Side-chain swaps in an antibody Fv against a MarR family regulator

The target was a MarR family transcriptional regulator, or possibly one domain of it: MDKKALLFEMIRKRSEKSFSDGGDGFVFASMLSFDVGLNSRIVKRMLDSAVRTGLLEKVDRGIGREHKYRVTQQFTQLIH

The starting design was an antibody Fv, numbered sequentially along each chain: VH: QVQLVQSGAEVKKPGASVKVSCKAFGYDFTFPYQHWVRQAPGQGLEWVGWILALIDMIRYAQKFQGRVTMTRDTSISTAYMELSRLRSDDTAVYYCARVVNIRIGALDSWGQGTMVTVSS VL: DIQMTQSPSSVSASVGDRVTIACQASQYSSSPVNWYQQRPGKAPQLLIYATSNLESGVPSRFSGSGSGTDFTLTINSLQPEDFATYYCQQNDRGRFTFGGGTKLEIK

Folding the sequences together gives this model.
Amino acid sequence: MDKKALLFEMIRKRSEKSFSDGGDGFVFASMLSFDVGLNSRIVKRMLDSAVRTGLLEKVDRGIGREHKYRVTQQFTQLIH
Amino acid sequence: QVQLVQSGAEVKKPGASVKVSCKAFGYDFTFPYQHWVRQAPGQGLEWVGWILALIDMIRYAQKFQGRVTMTRDTSISTAYMELSRLRSDDTAVYYCARVVNIRIGALDSWGQGTMVTVSS
Amino acid sequence: DIQMTQSPSSVSASVGDRVTIACQASQYSSSPVNWYQQRPGKAPQLLIYATSNLESGVPSRFSGSGSGTDFTLTINSLQPEDFATYYCQQNDRGRFTFGGGTKLEIK
């Protein structure tokens, strides 16, 4: 599994676990960067591309704050 | 500029298989959804399925389940559709197309089409 | 799967006319509807996306609207190049369906 595919598997798993634990599904980019062993700038670029394609959504937390991402309903429905 | 270029026309006998290719230019092939849509002569558009190269996710229209196989080769930005056990009512133009945002689901770029003729 | 019913199946109109094409989904979906134009012998082209947004390069005489299960495409002041077949399309949970098409012919 290449690093790009692993990244999307990891955010899917973490978002879904967050939802099942009663959370909001959002995951920090730094946590995903650690999971897959990729530079955080590279990870953020990939995640932002997936936001444009409808797989993820992003919370804009303002300047100087780490962004967080979660799977969309569309992505979840495709898996099932 | 986004472009999808398909393989040439095919003539097949009933019972054979056909494999159509679609090469993508001008975008990152791994993120968009690569679709196949067919159109029999004088008829409307019929969705066949899609493949998402990023995670090798595939969805087929129920009508084609068991006869269609969609594959891809990301190293050459090419999607493939193979249809087996051909019959005369599979005669159609087969288009590839892409969807970028699955939430919207718009087929925003189309290949030129590949005529597949099935005749005895 | 959601079925998309287009009406009319064909329409005969003159240059300058206003034409409205309807598309109805068999059940509610939160997904928008997209519209395509197909000229004879050509691949379809995206015309309107997300119900009401014009694709780049599409003239402003085209408009789309709708919600729920009922959607329309309107062409104001028909031009000679608008005589083509029009399709609506929806995506529901990754499954794509097209309307049956509306052929727009010169009267």

The site was mostly helical, with hydrophobic target residues such as F8, F75 and L78 among polar and charged ones such as K4, S49, R52, T53 and Q74. At the start, heavy-chain CDR-H1 lay against target K4, F8 and S49, CDR-H2 covered much of the hydrophobic surface, and CDR-H3 met target R52 to G54 and Q74. All structures and outcomes described here were computed, and none was confirmed by experiment. Each variant was made from the best design so far and compared with it.

1. Light-chain N91Q was predicted to improve binding. This CDR-L3 position made no consistent contact with the target as either asparagine or glutamine. The swap kept the amide and lengthened its reach by one methylene group, but the contacts did not explain the gain. Light-chain Q91 was carried forward.

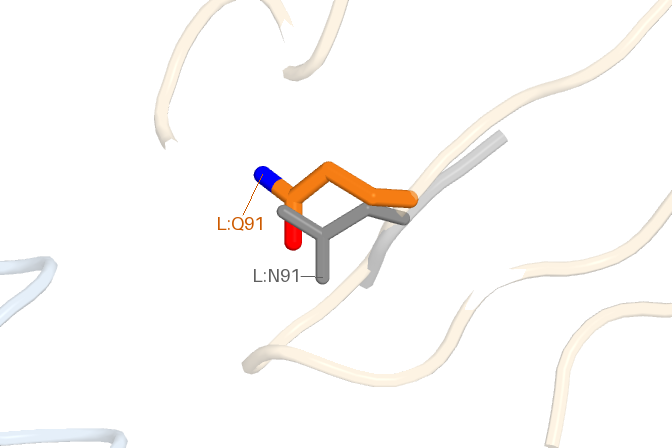
Light-chain N91Q is shown with the old side chain in gray and the new in orange; target residues, blue in other close-ups, are too distant to appear. Only one of the repeated predictions is pictured each time, with dashes for its possible hydrogen bonds; the text counts only contacts that most of the models share.

2. For heavy-chain L54H/R103N, the predicted effect was strongly negative. In CDR-H2, heavy-chain L54 had nestled against target F8, S49 and A50 and made a backbone hydrogen bond to target K4, whereas histidine kept only the F8 contact. In CDR-H3, asparagine still touched target Q74, as arginine had. A polar ring probably suited the leucine's largely nonpolar surroundings poorly, although the two swaps were not separated. Neither was kept.

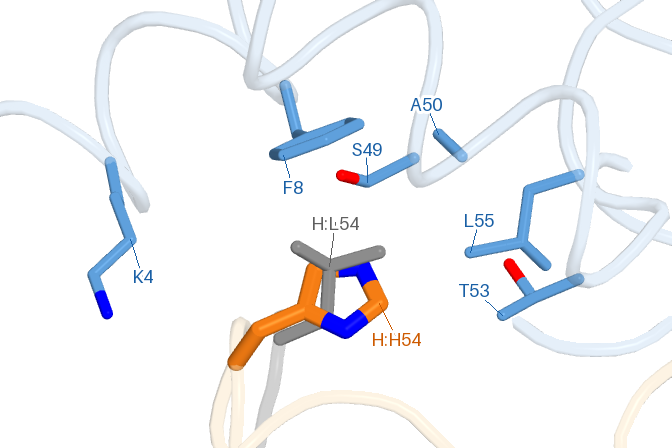
Heavy-chain L54H is shown among target K4, F8, S49, A50, T53 and L55.

3. Heavy-chain Y33H/A53W was far inferior by the score and was set aside. Heavy-chain Y33 in CDR-H1 had rested on target T53 and hydrogen-bonded to its backbone, while histidine only grazed target L78. Heavy-chain A53 in CDR-H2 had made a backbone hydrogen bond to target K4, and tryptophan found no lasting partner. The binder shifted on the target, separating heavy-chain L54 from target A50 and heavy-chain I55 from target F8. The smaller ring, the bulky tryptophan or both may have unseated it.

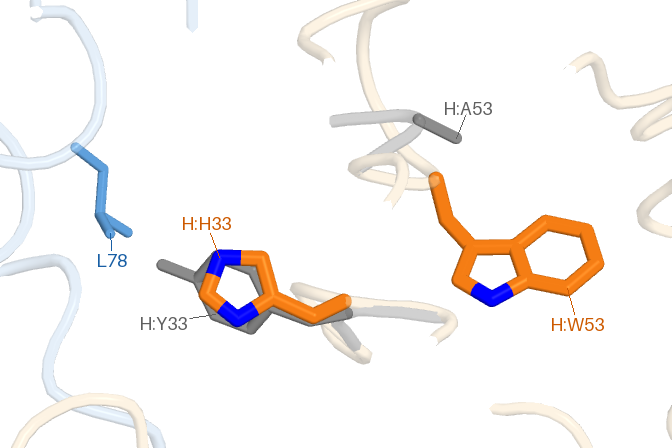
Heavy-chain Y33H/A53W is shown with target L78, the old binder overlaid on the new pose.

4. Heavy-chain L54D/N101K was expected to reduce affinity sharply. The variant could not be placed reliably on the target, so its new contacts were unknown. Aspartate would have put a charge where leucine met target F8, S49 and A50, and burying a carboxylate is costly. Lysine, replacing a CDR-H3 asparagine that brushed target R52, might also have brought two positive charges together. Both explanations remained conjecture, and the pair was dropped.

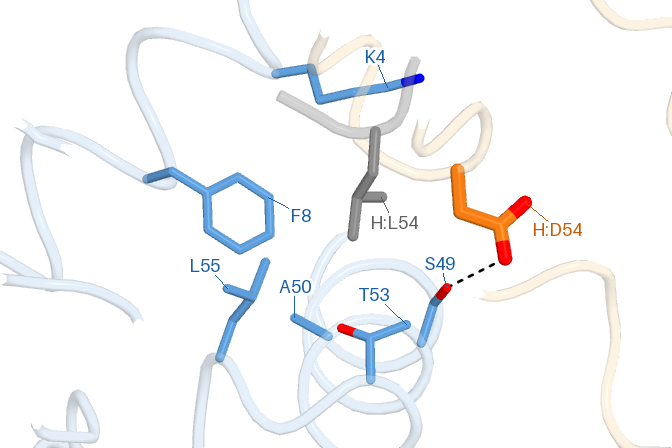
Heavy-chain L54D appears with target K4, F8, S49, A50, T53 and L55.

5. Heavy-chain F31D/N101D was expected to enhance affinity. Heavy-chain F31 in CDR-H1 had by now been lying against target R52 and T53, and aspartate instead formed a salt bridge with R52 and a hydrogen bond to target S49. Heavy-chain D101, like the asparagine before it, only skimmed target R52, T53 and G54. Elsewhere, light-chain Q91 gained a hydrogen bond to target Q74, and heavy-chain R103 took over from heavy-chain I102 against target G54. Negative charge near the target's arginine plausibly helped, but neither swap could be credited alone. Both joined the best design so far.

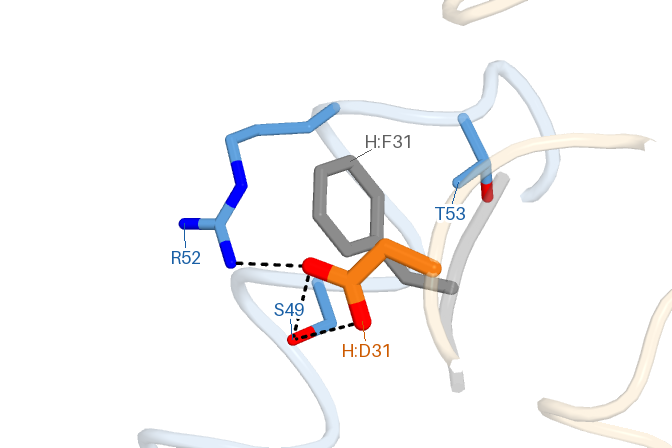
Heavy-chain F31D is shown beside target S49, R52 and T53.

6. Heavy-chain W50F with light-chain R93L was predicted to impair binding severely. Phenylalanine in CDR-H2 still met target L78, and leucine in CDR-L3 still met target Q77. Light-chain Q91 lost its hydrogen bond to target Q74, while heavy-chain M57 and I102 gained contacts with target I79 and G54, respectively. These modest changes did not readily account for so large a drop, though a smaller ring over the target's leucine or a nonpolar group beside its glutamine may have contributed. The variant was discarded.

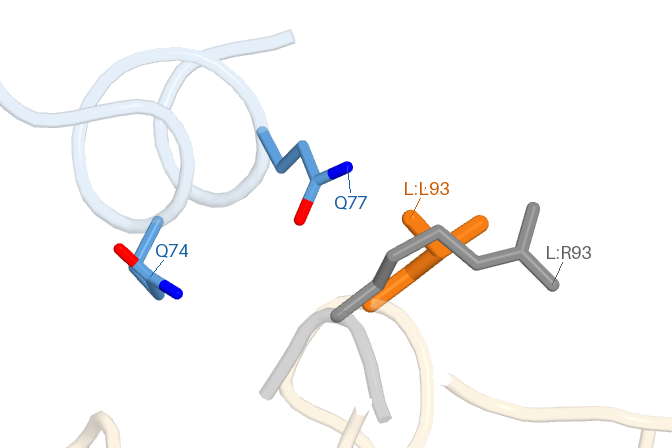
Light-chain R93L is shown with target Q74 and Q77.

7. The predicted effect of heavy-chain Y33I/R103K was negative, and neither swap was retained. Isoleucine stayed against target T53 but could not supply tyrosine's hydrogen bond to its backbone. Lysine preserved both the positive charge and the contacts with target G54 and Q74. Heavy-chain D31 and L52 picked up interactions with target T53, while the bond from light-chain Q91 to target Q74 disappeared. The cost could have come from losing the tyrosine side chain, arginine's broad guanidinium group or both.

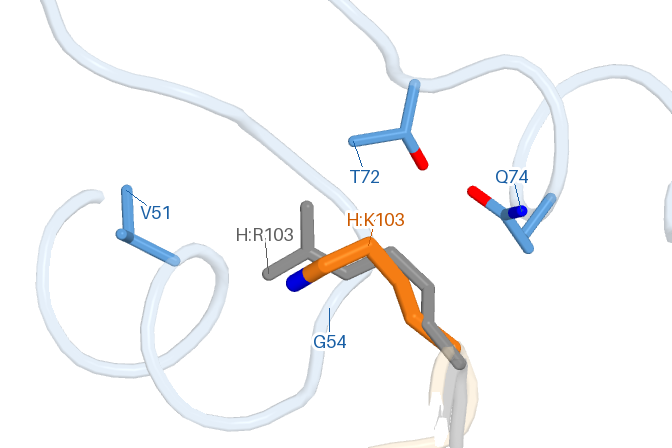
Heavy-chain R103K appears among target V51, G54, T72 and Q74.

8. Heavy-chain I55W was inferior by the score. The CDR-H2 isoleucine had fitted against target F8, L55 and F75, whereas tryptophan reached target L7, F8, M46 and A50. Its neighbor, heavy-chain L54, lost its hold on target F8, S49 and A50. The large indole seemed to win its contacts by displacing a well-placed leucine, a reminder that more hydrophobic bulk need not fill a patch better. Isoleucine stayed.

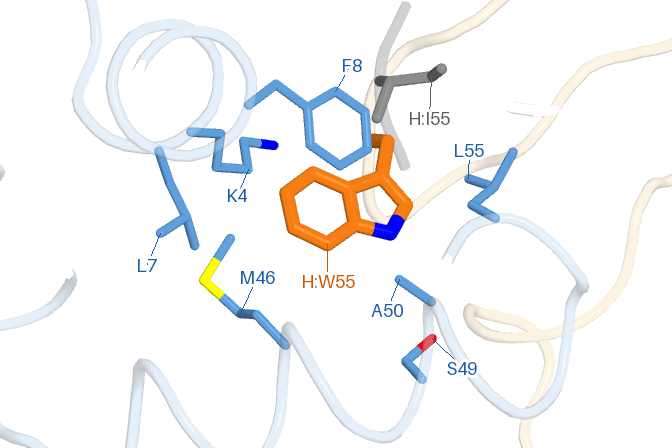
Heavy-chain I55W is shown with target K4, L7, F8, M46, S49, A50 and L55.

9. A large loss of affinity was expected from heavy-chain Y33L/R103S. Leucine gave up tyrosine's interactions with target T53 and lay against target L78, while serine kept target Q74 but not G54. The binder moved, so that heavy-chain D31 traded its salt bridge with target R52 for one with target K4, which heavy-chain D28 also engaged. Heavy-chain L54 left target S49 and A50. The new salt bridges apparently could not make up for the disrupted fit, and the variant was rejected.

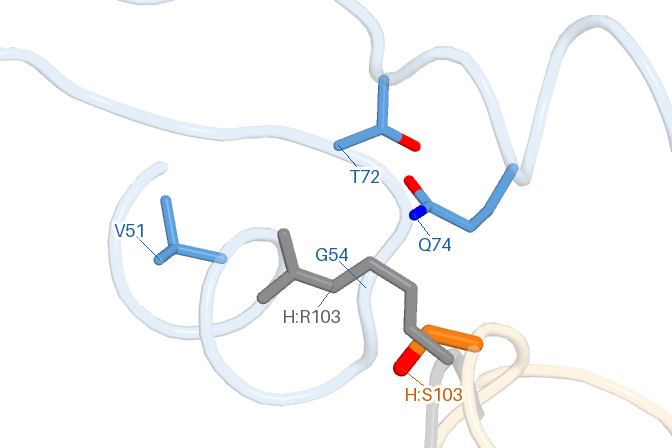
Heavy-chain R103S is shown near target V51, G54, T72 and Q74.

10. Light-chain R93Q/G94M was predicted to impair binding and was not carried forward. Glutamine maintained the contact with target Q77, and methionine pressed against target Q74 and L78, which glycine had hardly reached. However, heavy-chain L54 lost target F8, heavy-chain I55 lost target F75, and light-chain Q91 lost its bond to target Q74. Extra bulk in CDR-L3 may have eased CDR-H2 away from the hydrophobic patch, though removing the arginine could also have mattered.

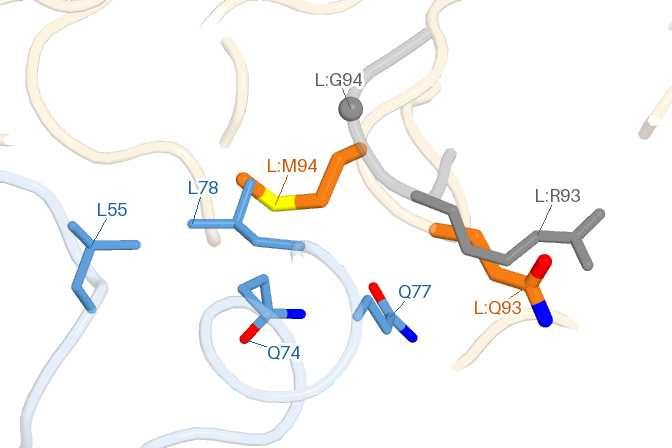
Light-chain R93Q/G94M appears with target L55, Q74, Q77 and L78.

11. Heavy-chain Y33F/L54F had a negative predicted effect. Lacking the hydroxyl, heavy-chain F33 made no hydrogen bond to target T53 and only brushed target T53 and L55. Heavy-chain F54 kept target F8 and A50, exchanged target S49 for L55, and made a backbone hydrogen bond to target K4. Heavy-chain I55 lost target L55 in turn, suggesting that the new ring competed with its neighbor for space. This variant alone could not apportion the loss, and both swaps were left behind.

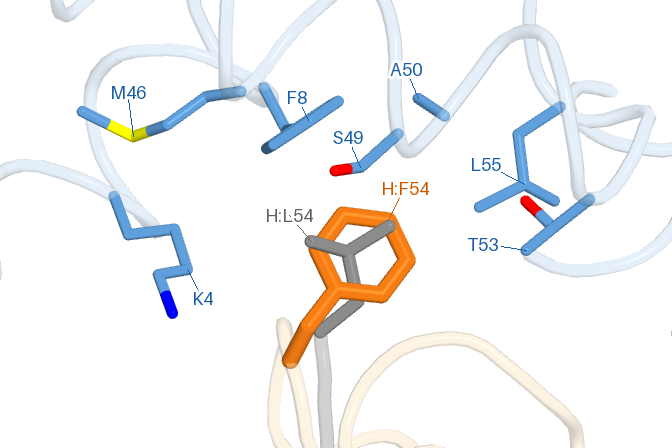
Heavy-chain L54F is shown among target K4, F8, M46, S49, A50, T53 and L55.

12. Heavy-chain I55F/M57F was expected to reduce affinity greatly. Heavy-chain F55 kept target F8 and L55 but touched A50 in place of F75. Heavy-chain F57 met target L55 and I79, abandoning methionine's contact with target L78. The bond between light-chain Q91 and target Q74 was also lost. Two rigid rings in CDR-H2 probably followed this surface less well than the branched isoleucine and flexible methionine, which were retained.

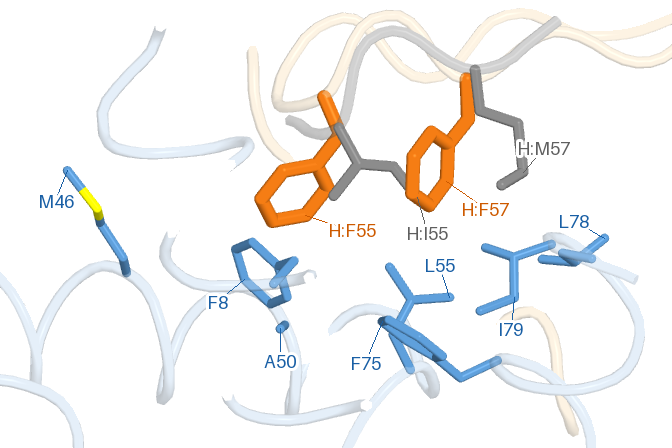
Heavy-chain I55F/M57F is shown with target F8, M46, A50, L55, F75, L78 and I79.

13. Heavy-chain W50Y was inferior by the score to the best design so far. Tryptophan had sat against target L78, which tyrosine scarcely reached, and a new contact between heavy-chain I102 and target G54 did not compensate. The broad indole probably covered the target's leucine better than a single ring could, a reading consistent with the earlier variant containing heavy-chain W50F. Tryptophan remained in place.

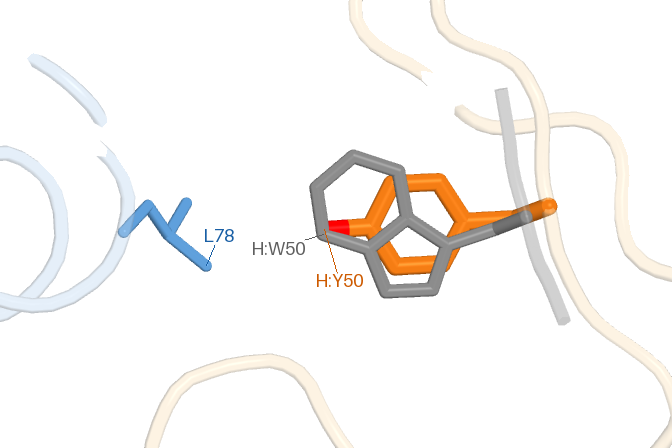
Heavy-chain W50Y is shown beside target L78.

14. For heavy-chain P32A, the predicted effect was positive. The CDR-H1 proline had no persistent target contact, and alanine made only a glancing one with target T53, so direct contacts explained little. Proline restricts the backbone, and removing it may have let the flanking heavy-chain D31 and Y33 settle more comfortably against the target. The swap became part of the best design so far.

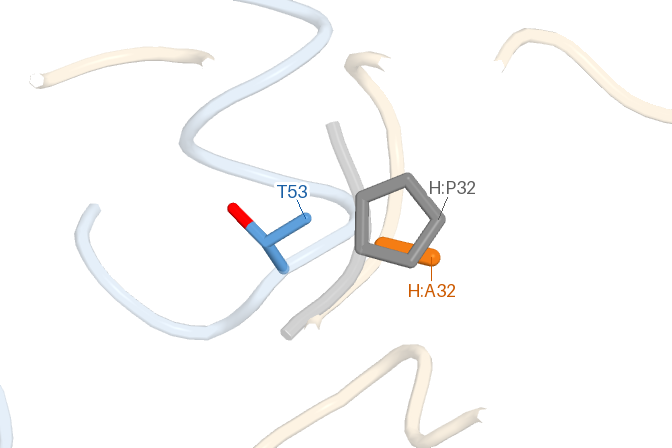
Heavy-chain P32A appears with target T53.

15. Heavy-chain A53D left predicted binding essentially unchanged. Alanine's backbone hydrogen bond to target K4 gave way to a marginal contact, and aspartate formed no salt bridge with that lysine. The position seemed to tolerate a small charged residue, but opposite charges generally need suitable distance and geometry to bring a benefit. Alanine was kept.

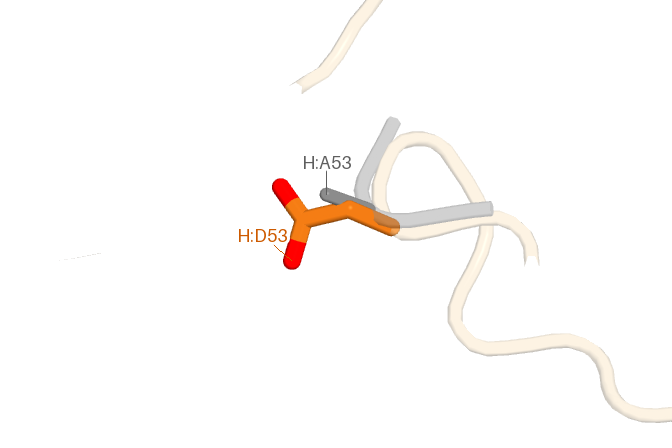
Heavy-chain A53D is shown with no target residue near enough to be drawn.

16. Heavy-chain V100N with light-chain R93K was predicted to impair binding markedly. Asparagine in CDR-H3 lay at the fringe of target R52 and T53, as valine had, and lysine preserved the contact with target Q77. The contacts therefore offered no explanation. Valine may have supported the loop's shape, or arginine may have supplied something that lysine, like leucine and glutamine earlier, could not. Neither swap was adopted.

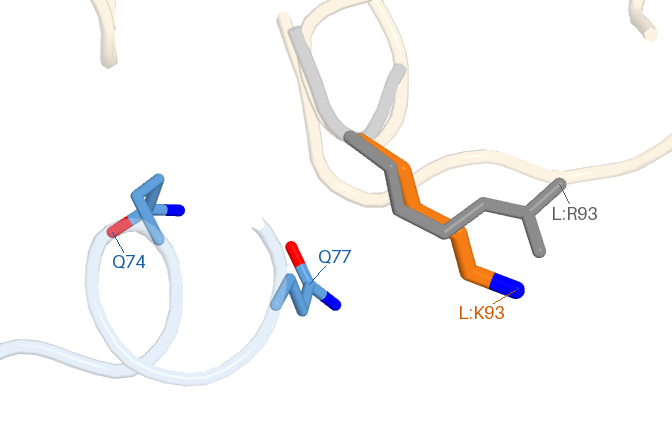
Light-chain R93K is shown near target Q74 and Q77.

17. The predicted effect of heavy-chain Y33F alone was about neutral, and tyrosine stayed. Phenylalanine still rested on target T53 without the hydrogen bond, while heavy-chain I102 gained target G54 and lost target L78. The ring thus appeared to matter more than the hydroxyl. This also pointed to heavy-chain L54F as the likelier liability in variant 11, although that variant lacked heavy-chain P32A.

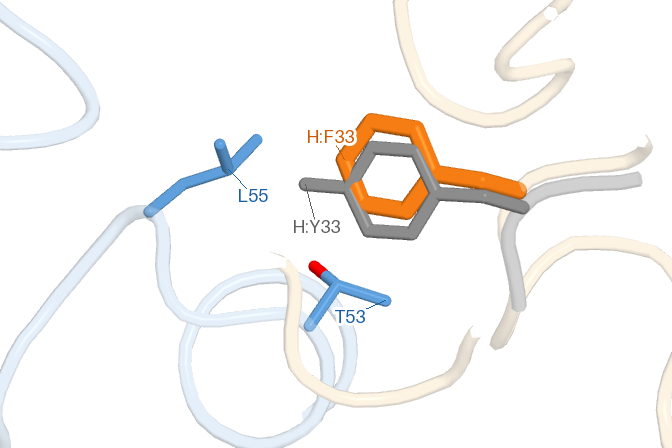
Heavy-chain Y33F appears with target T53 and L55.

The best design overall was variant 14, which combined light-chain N91Q with heavy-chain F31D/P32A/N101D. It was far superior to the start by the score, and its interface was predicted with confidence.

Its sequence was: VH: QVQLVQSGAEVKKPGASVKVSCKAFGYDFTDAYQHWVRQAPGQGLEWVGWILALIDMIRYAQKFQGRVTMTRDTSISTAYMELSRLRSDDTAVYYCARVVDIRIGALDSWGQGTMVTVSS VL: DIQMTQSPSSVSASVGDRVTIACQASQYSSSPVNWYQQRPGKAPQLLIYATSNLESGVPSRFSGSGSGTDFTLTINSLQPEDFATYYCQQQDRGRFTFGGGTKLEIK

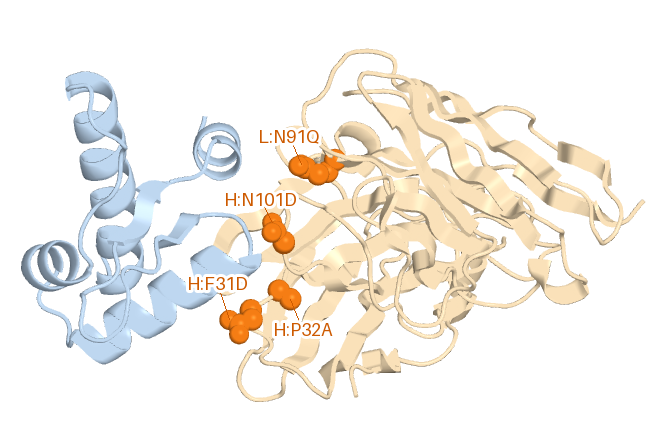
The whole final complex is shown with the target in pale blue, the binder in pale orange and the side chains that differ from the start as orange spheres.

Against this target, the predictions favored a hydrophobic center of closely matched size in CDR-H2. Heavy-chain L54 and I55 supplied medium-sized aliphatic side chains for the patch around target F8, A50 and L55, while the broad ring of heavy-chain W50 and the flexible M57 covered target L78. A six-membered aromatic ring at heavy-chain position 33 suited target T53, with or without a hydroxyl, and alanine was preferred to proline just before it.

Around that center, the predictions favored complementary polar groups. Aspartates at heavy-chain positions 31 and 101 helped as a pair, with D31 engaging target S49 and R52, and glutamine at light-chain position 91 came to bond with target Q74. Heavy-chain R103 by target Q74 and light-chain R93 by target Q77 seemed best left as arginines, though each was only replaced alongside another swap. The final model also held a salt bridge from heavy-chain D56 to target K4 and hydrogen bonds from heavy-chain R59 and I102 to the backbone of target L78 and T53, but those binder positions were never varied.

The predictions argued most directly against tryptophan at heavy-chain position 55 and a smaller ring at heavy-chain position 50. Paired swaps also cautioned against polar, charged or aromatic residues at heavy-chain position 54, phenylalanines at both 55 and 57, and aliphatic residues or histidine at 33. New contacts tended to be a poor trade when they displaced existing ones on the target's hydrophobic patch.